Substitutions in a nanobody directed at ferrous iron transport protein A

The target was ferrous iron transport protein A from Bacillaceae, a small component of a bacterial iron uptake system.

Target sequence: MLYLHELKIGESAQILDLKETHALIQARLHHLGISEACKVCMKNKLPFGGPCMIECGGQCISMRQNDLKAIRVSKI

Starting nanobody sequence: QVQLQESGGGLVQAGGSLRLSCTASGRTSSLDAMGWFRQAPGKEREFVATVNVGFGRTDYADSVKGRFTISRDNAKNTVYLQMNSLKPEDTAVYYCAAGFMAVGRDASFYDYWGQGTQVTVSS

A model of the two together, with the target as the first chain:
Amino acid sequence: MLYLHELKIGESAQILDLKETHALIQARLHHLGISEACKVCMKNKLPFGGPCMIECGGQCISMRQNDLKAIRVSKI
Amino acid sequence: QVQLQESGGGLVQAGGSLRLSCTASGRTSSLDAMGWFRQAPGKEREFVATVNVGFGRTDYADSVKGRFTISRDNAKNTVYLQMNSLKPEDTAVYYCAAGFMAVGRDASFYDYWGQGTQVTVSS
């Protein structure tokens, strides 16, 4: 079982489940066009639990690691 | 809540420069992006530039690329828009915008807005 915060820089994965994220985060991701089955890439991670930069569909978003812990993925 | 205050607008001749500032106050630790939109009379609000707060990644509308530069002073919670080589087409009210996870060009992804500052470029 793999969660999005566990992805290393340069690795890609497919989103399997967003349902355990906070409702505001789910709504914002859907607004940005990010949903289950989307392919994501970990582009950057700030150290010591800092935010991560995720690329999906050619756009990059900044997300806190705690929010990524609730997103289940399958490594590609 | 977050409040945004713009400054630096004014009248400038074509070819000239202006620097806009926007200072955020309130619960600013939740912000992921700050940026600028503009609206000319009779037109829809359009994206100008944005910067990611944590990573410093920027994006620009094609019409301003190479002429405008967005930057941020994290210590002051302030974003700047340096506008060079101004054209009459740049005349508009410029709005500061901010949001969380907001790295897109669509205004609906920005949660907080300033009151706007007028920029007028004379020919």

The site combined a helical face (L24, R28, L29, H31, L32) with strands (N44 to L46, P51 to M53, C60 to M63) and the loop residue R64. Numbering runs sequentially along each chain and follows no antibody scheme. All structures were computed, and every verdict on binding is a prediction from a modelled interface, not a measurement. Each trial made one substitution in the incumbent, the best design up to that point.

The first trial, M101H, replaced a CDR3 methionine that lay against target I25, R28, L29, L32 and M63. The binder carrying it was predicted to underperform the incumbent. It could not be docked with confidence, perhaps because a rigid, polar ring suits this largely hydrophobic patch less well than a flexible methionine.

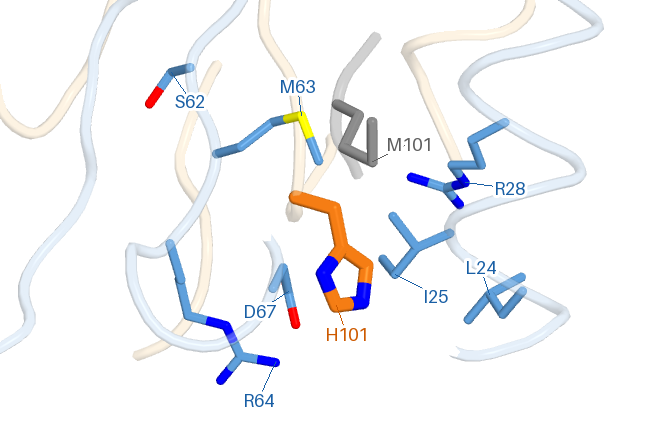
M101H beside target I25, R28, M63 and their neighbours, with the old side chain gray, the new one orange and target residues blue. Throughout, dashed lines are the polar contacts of just the one model drawn; the text goes by what most predictions agree on, which may be fewer bonds.

In CDR3, F100S replaced a phenylalanine that rested on target L24 and R28 and hydrogen-bonded to R28 through its backbone. The variant lost predicted affinity. Its placement was uncertain, and serine presumably offered too little nonpolar surface to stand in for the ring.

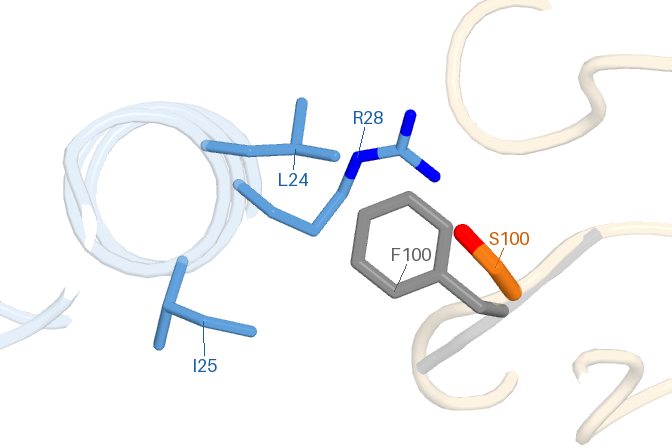
F100S, overlaid on the earlier pose, with target L24, I25 and R28.

R57K exchanged a CDR2 arginine that touched target M53 and C60. For predicted binding, the substitution was neutral, and the incumbent stayed. Lysine made no persistent contact, suggesting that the arginine had contributed little.

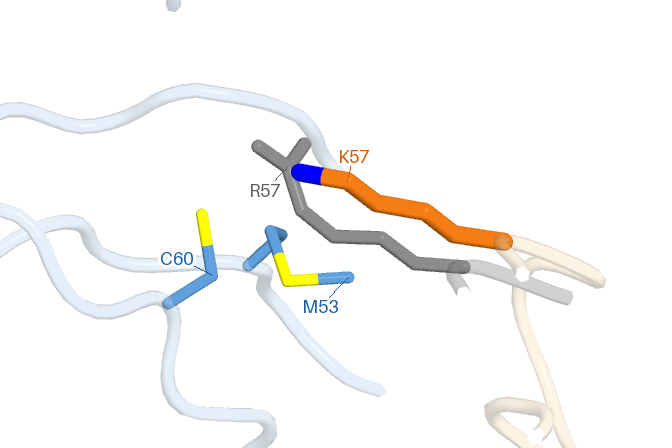
R57K with target M53 and C60.

F55L altered the CDR2 phenylalanine nestled among target N44, L46, P51, C52, M53 and S62. This binder fell short of the incumbent in predicted binding. No reliable pose emerged. Leucine is also hydrophobic, so the broad, flat shape of the ring probably mattered.

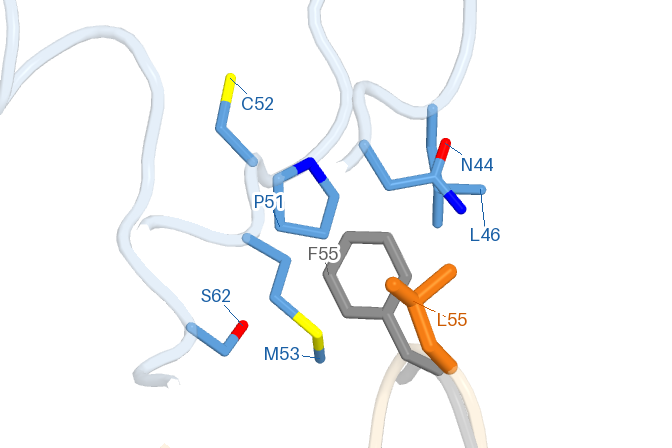
F55L, overlaid on the earlier pose, with target N44, L46, P51, C52, M53 and S62.

D32S replaced a CDR1 aspartate that only grazed target S62. The variant gained predicted affinity and became the incumbent. The serine settled against S62, binder A102 formed a backbone-to-backbone hydrogen bond with that same residue, and binder V103 reached target L32. Binder F100 moved from target R28 to R64, while M101 lost target L29. A small, uncharged side chain may have let CDR3 sit closer to the strand.

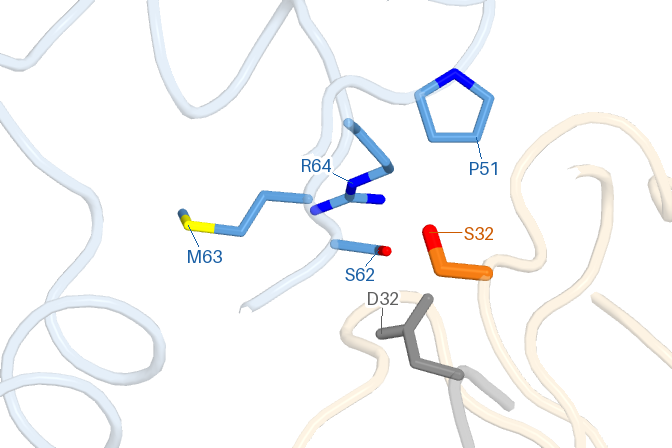
D32S with target P51, S62, M63 and R64.

In CDR2, N52V removed an asparagine hydrogen-bonded to target S62. Its computed effect on binding was neutral, and it was not retained. Valine merely brushed target M53 and S62, so the hydrogen bond appeared dispensable.

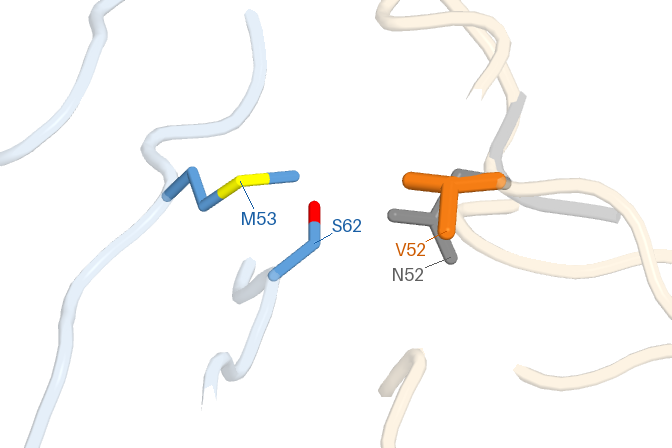
N52V with target M53 and S62.

A102Y enlarged the CDR3 alanine that touched target S62 and bonded to it backbone to backbone. The resulting binder was predicted to outperform the incumbent and replaced it. The hydrogen bond survived, binder M101 gained target L29 and I61, and F100 returned from target R64 to R28. Binder V103 and F109 lost their packing on target I61 and R28, respectively. The ring itself showed no firm contact here, so it may have acted by shaping the loop.

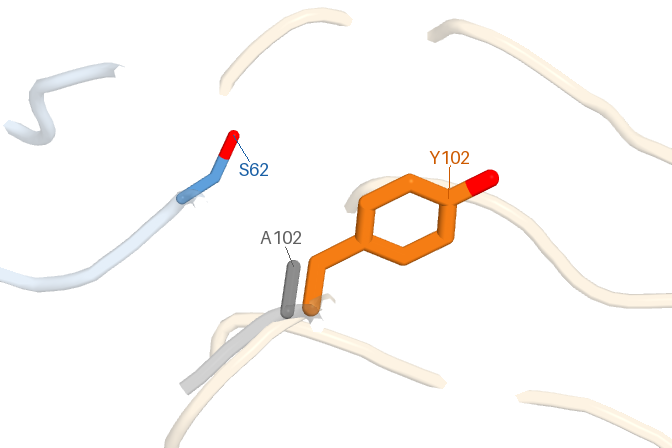
A102Y with target S62.

S29N changed a CDR1 serine at the fringe of target R64. The variant kept its predicted affinity and was not adopted. Asparagine touched R64 just as lightly, consistent with a peripheral position.

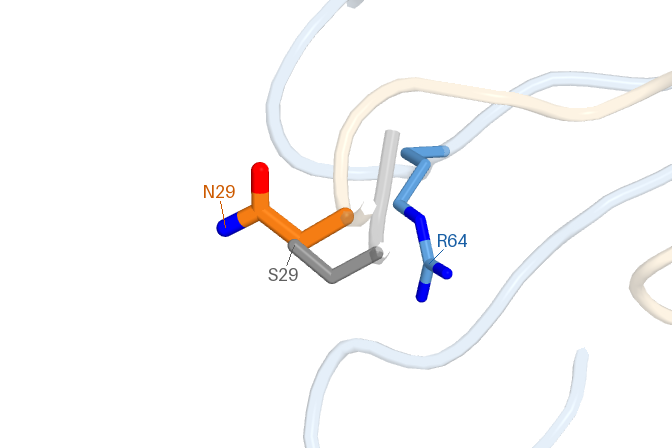
S29N with target R64.

Y102V replaced the CDR3 tyrosine whose backbone paired with target S62. For predicted binding, this was strongly detrimental. The pairing persisted and binder S32 gained a bond to the S62 backbone, but binder F55 traded target S62 for K45, and F109 lost its hydrogen bond to target R28. Valine branches close to the backbone, unlike alanine or tyrosine, and may have distorted the loop.

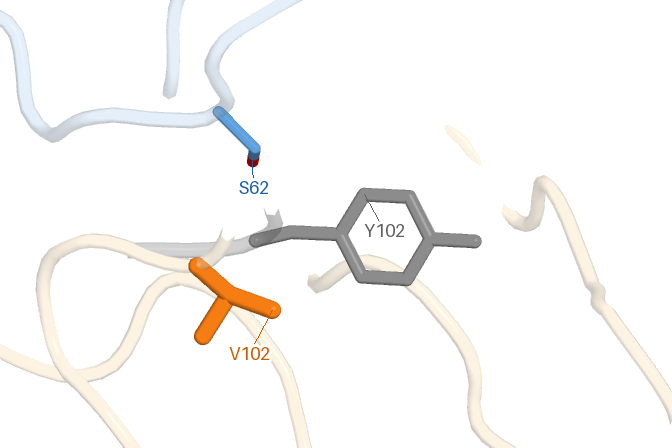
Y102V with target S62.

G54L added a side chain to a CDR2 glycine that skimmed target L46 and P51. The binder was expected to underperform the incumbent. Leucine met target P51 and S62, and the backbone bond with S62 passed from binder Y102 to M101. M101 also lost target I61, and binder V103 lost target L32. The added bulk seemed to have displaced CDR3.

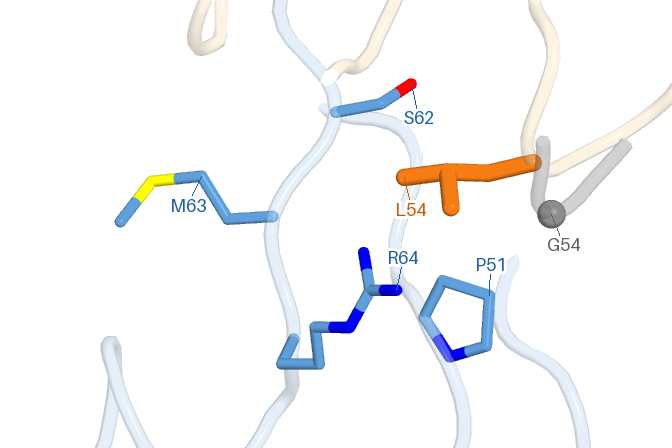
G54L with target P51, S62, M63 and R64.

Y102N put an amide in place of the tyrosine paired with target S62. The variant lost predicted affinity. The backbone bond again survived, but binder M101 exchanged target L29 and I61 for I25, and F100 shifted from target R28 to R64. This partly reversed the changes seen with A102Y, suggesting that tyrosine helped position its neighbours.

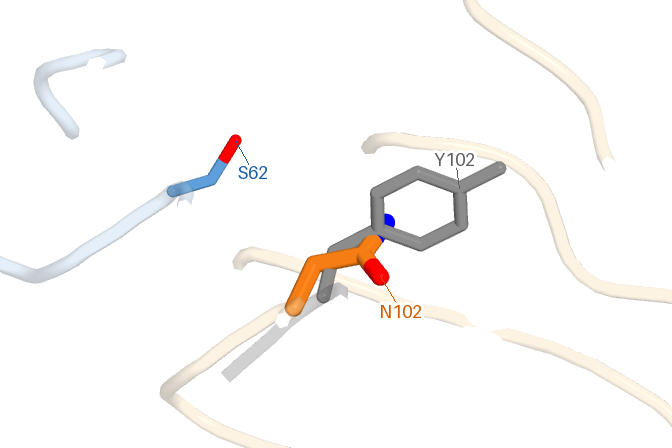
Y102N with target S62.

G54S placed a small polar side chain on the glycine near target L46 and P51. In the model, this was detrimental to binding. Serine touched P51, but binder N52 and F55 both lost target S62, and M101 lost target I61. Since leucine had also fared worse, the position probably needed glycine's compactness or backbone freedom.

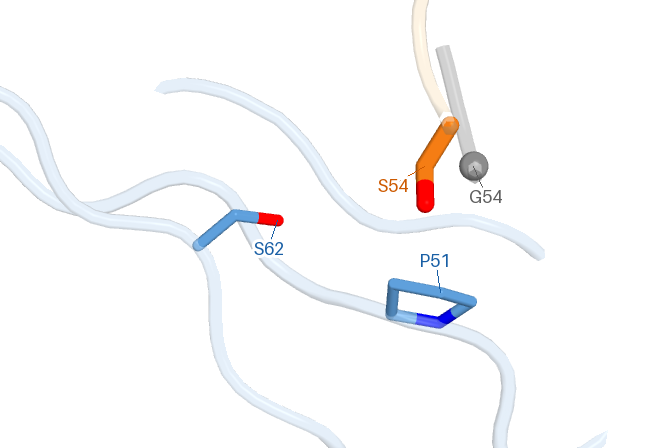
G54S with target P51 and S62.

S32R lengthened the CDR1 serine, which by then lightly touched target S62, M63 and R64. This binder was predicted to fall far below the incumbent. Arginine pressed on S62 and brought its positive charge close to R64, while binder N52 lost its bond to S62 and M101 lost target I61. Repulsion probably contributed, but aspartate had also trailed serine, so charge sign alone could not explain the preference.

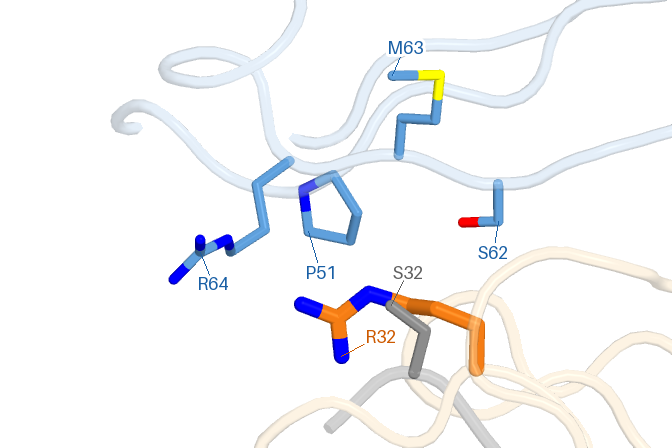
S32R with target P51, S62, M63 and R64.

F109D replaced a CDR3 phenylalanine that lay on target L32 and hydrogen-bonded to R28 through its backbone. The variant suffered a large loss of predicted affinity. It had no dependable pose. Although R28 offered an opposite charge nearby, a carboxylate was probably a poor cover for the hydrophobic L32.

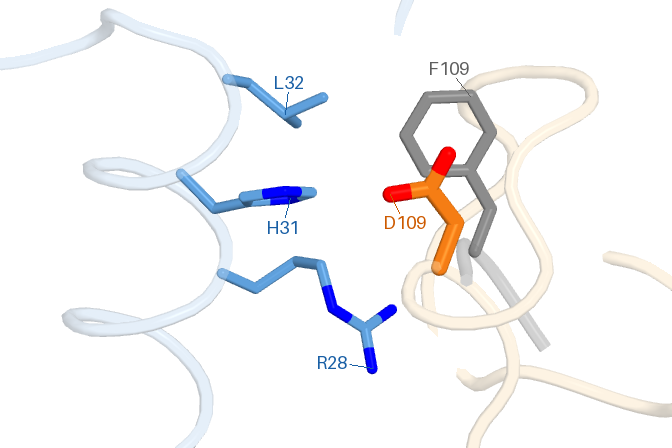
F109D with target R28, H31 and L32.

V103A trimmed a CDR3 valine resting on target L32. For predicted binding, the substitution was beneficial, and it was carried forward. Alanine touched both L32 and I61, and binder D106 reached target H31. Binder F109 packed against target R28 instead of hydrogen-bonding to it, and F100 moved to target R64. The smaller side chain plausibly let the loop seat more closely between helix and strand.

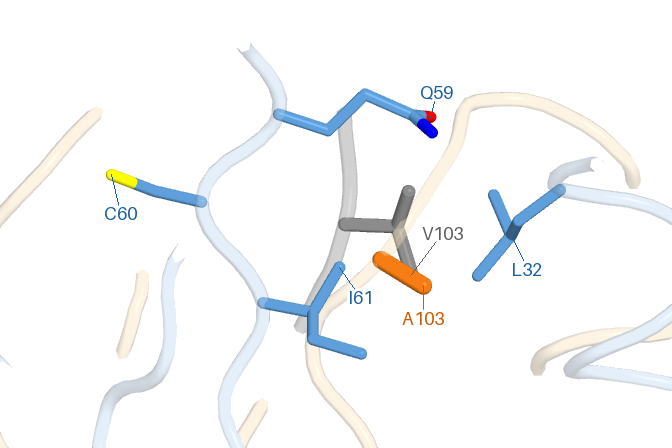
V103A with target L32, Q59, C60 and I61.

A103I enlarged the alanine lying against target L32 and I61. The binder carrying it was predicted to underperform the incumbent by a wide margin. Isoleucine kept only I61, binder D106 lost target H31, and S30 lost target R64. Binder F100 swung from R64 to target L24 and R28. With alanine ahead of both valine and isoleucine, space here appeared limited.

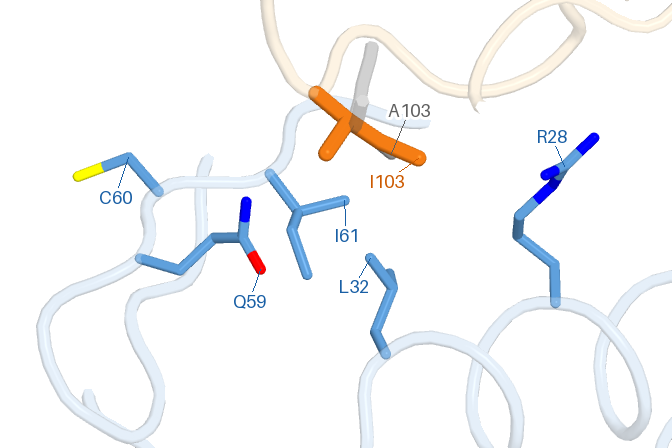
A103I with target R28, L32, Q59, C60 and I61.

F100L replaced the CDR3 phenylalanine then resting on target R64. The variant's predicted affinity dropped sharply. Leucine lay against target L24 and I25 instead, and binder D106 lost target H31. Together with F100S, this suggested a need for the aromatic ring, whose flat face can lie against an arginine as neither replacement can.

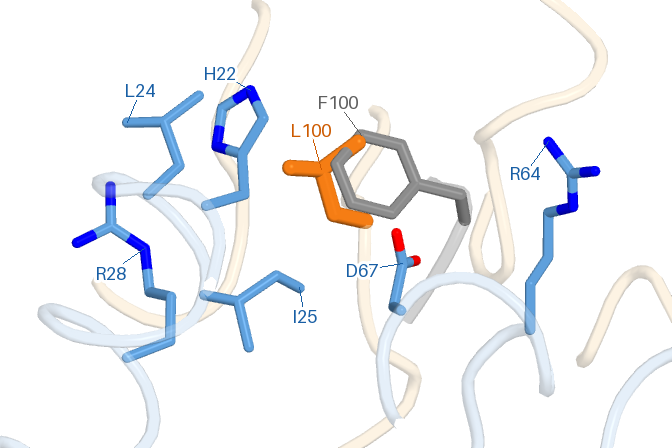
F100L with target H22, L24, I25, R28, R64 and D67.

The best design overall carried D32S, A102Y and V103A. It was predicted to bind far better than the starting nanobody, although its modelled interface was only moderately confident.

Final sequence: QVQLQESGGGLVQAGGSLRLSCTASGRTSSLSAMGWFRQAPGKEREFVATVNVGFGRTDYADSVKGRFTISRDNAKNTVYLQMNSLKPEDTAVYYCAAGFMYAGRDASFYDYWGQGTQVTVSS

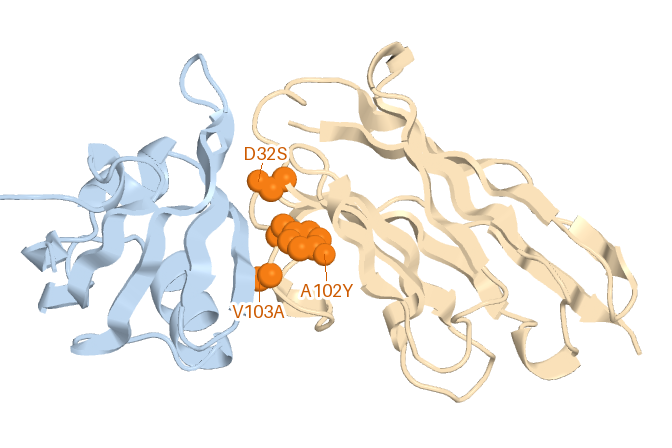
The final complex, with the target pale blue, the binder pale orange and the side chains that differ from the start as orange spheres.

The predictions favored a binder anchored by hydrophobic side chains: F55 on the target strands around P51 and M53, F100 against target R64, M101 against R28 and M63, and F109 against R28, H31 and L32. Binder D111 formed a salt bridge with target R28 in both the starting and final models, but was never varied. Tyrosine was preferred at binder position 102, where the backbone paired with target S62, although that bond alone did not distinguish better variants from worse. Small residues were favored at binder positions 32 (serine), 54 (glycine) and 103 (alanine), while positions 29, 52 and 57 tolerated the substitutions tried. The predictions argued against polar replacements for the anchors, leucine in place of F55 or F100, added bulk at 54 or 103, and a charged side chain at 32, especially a positive one beside target R64.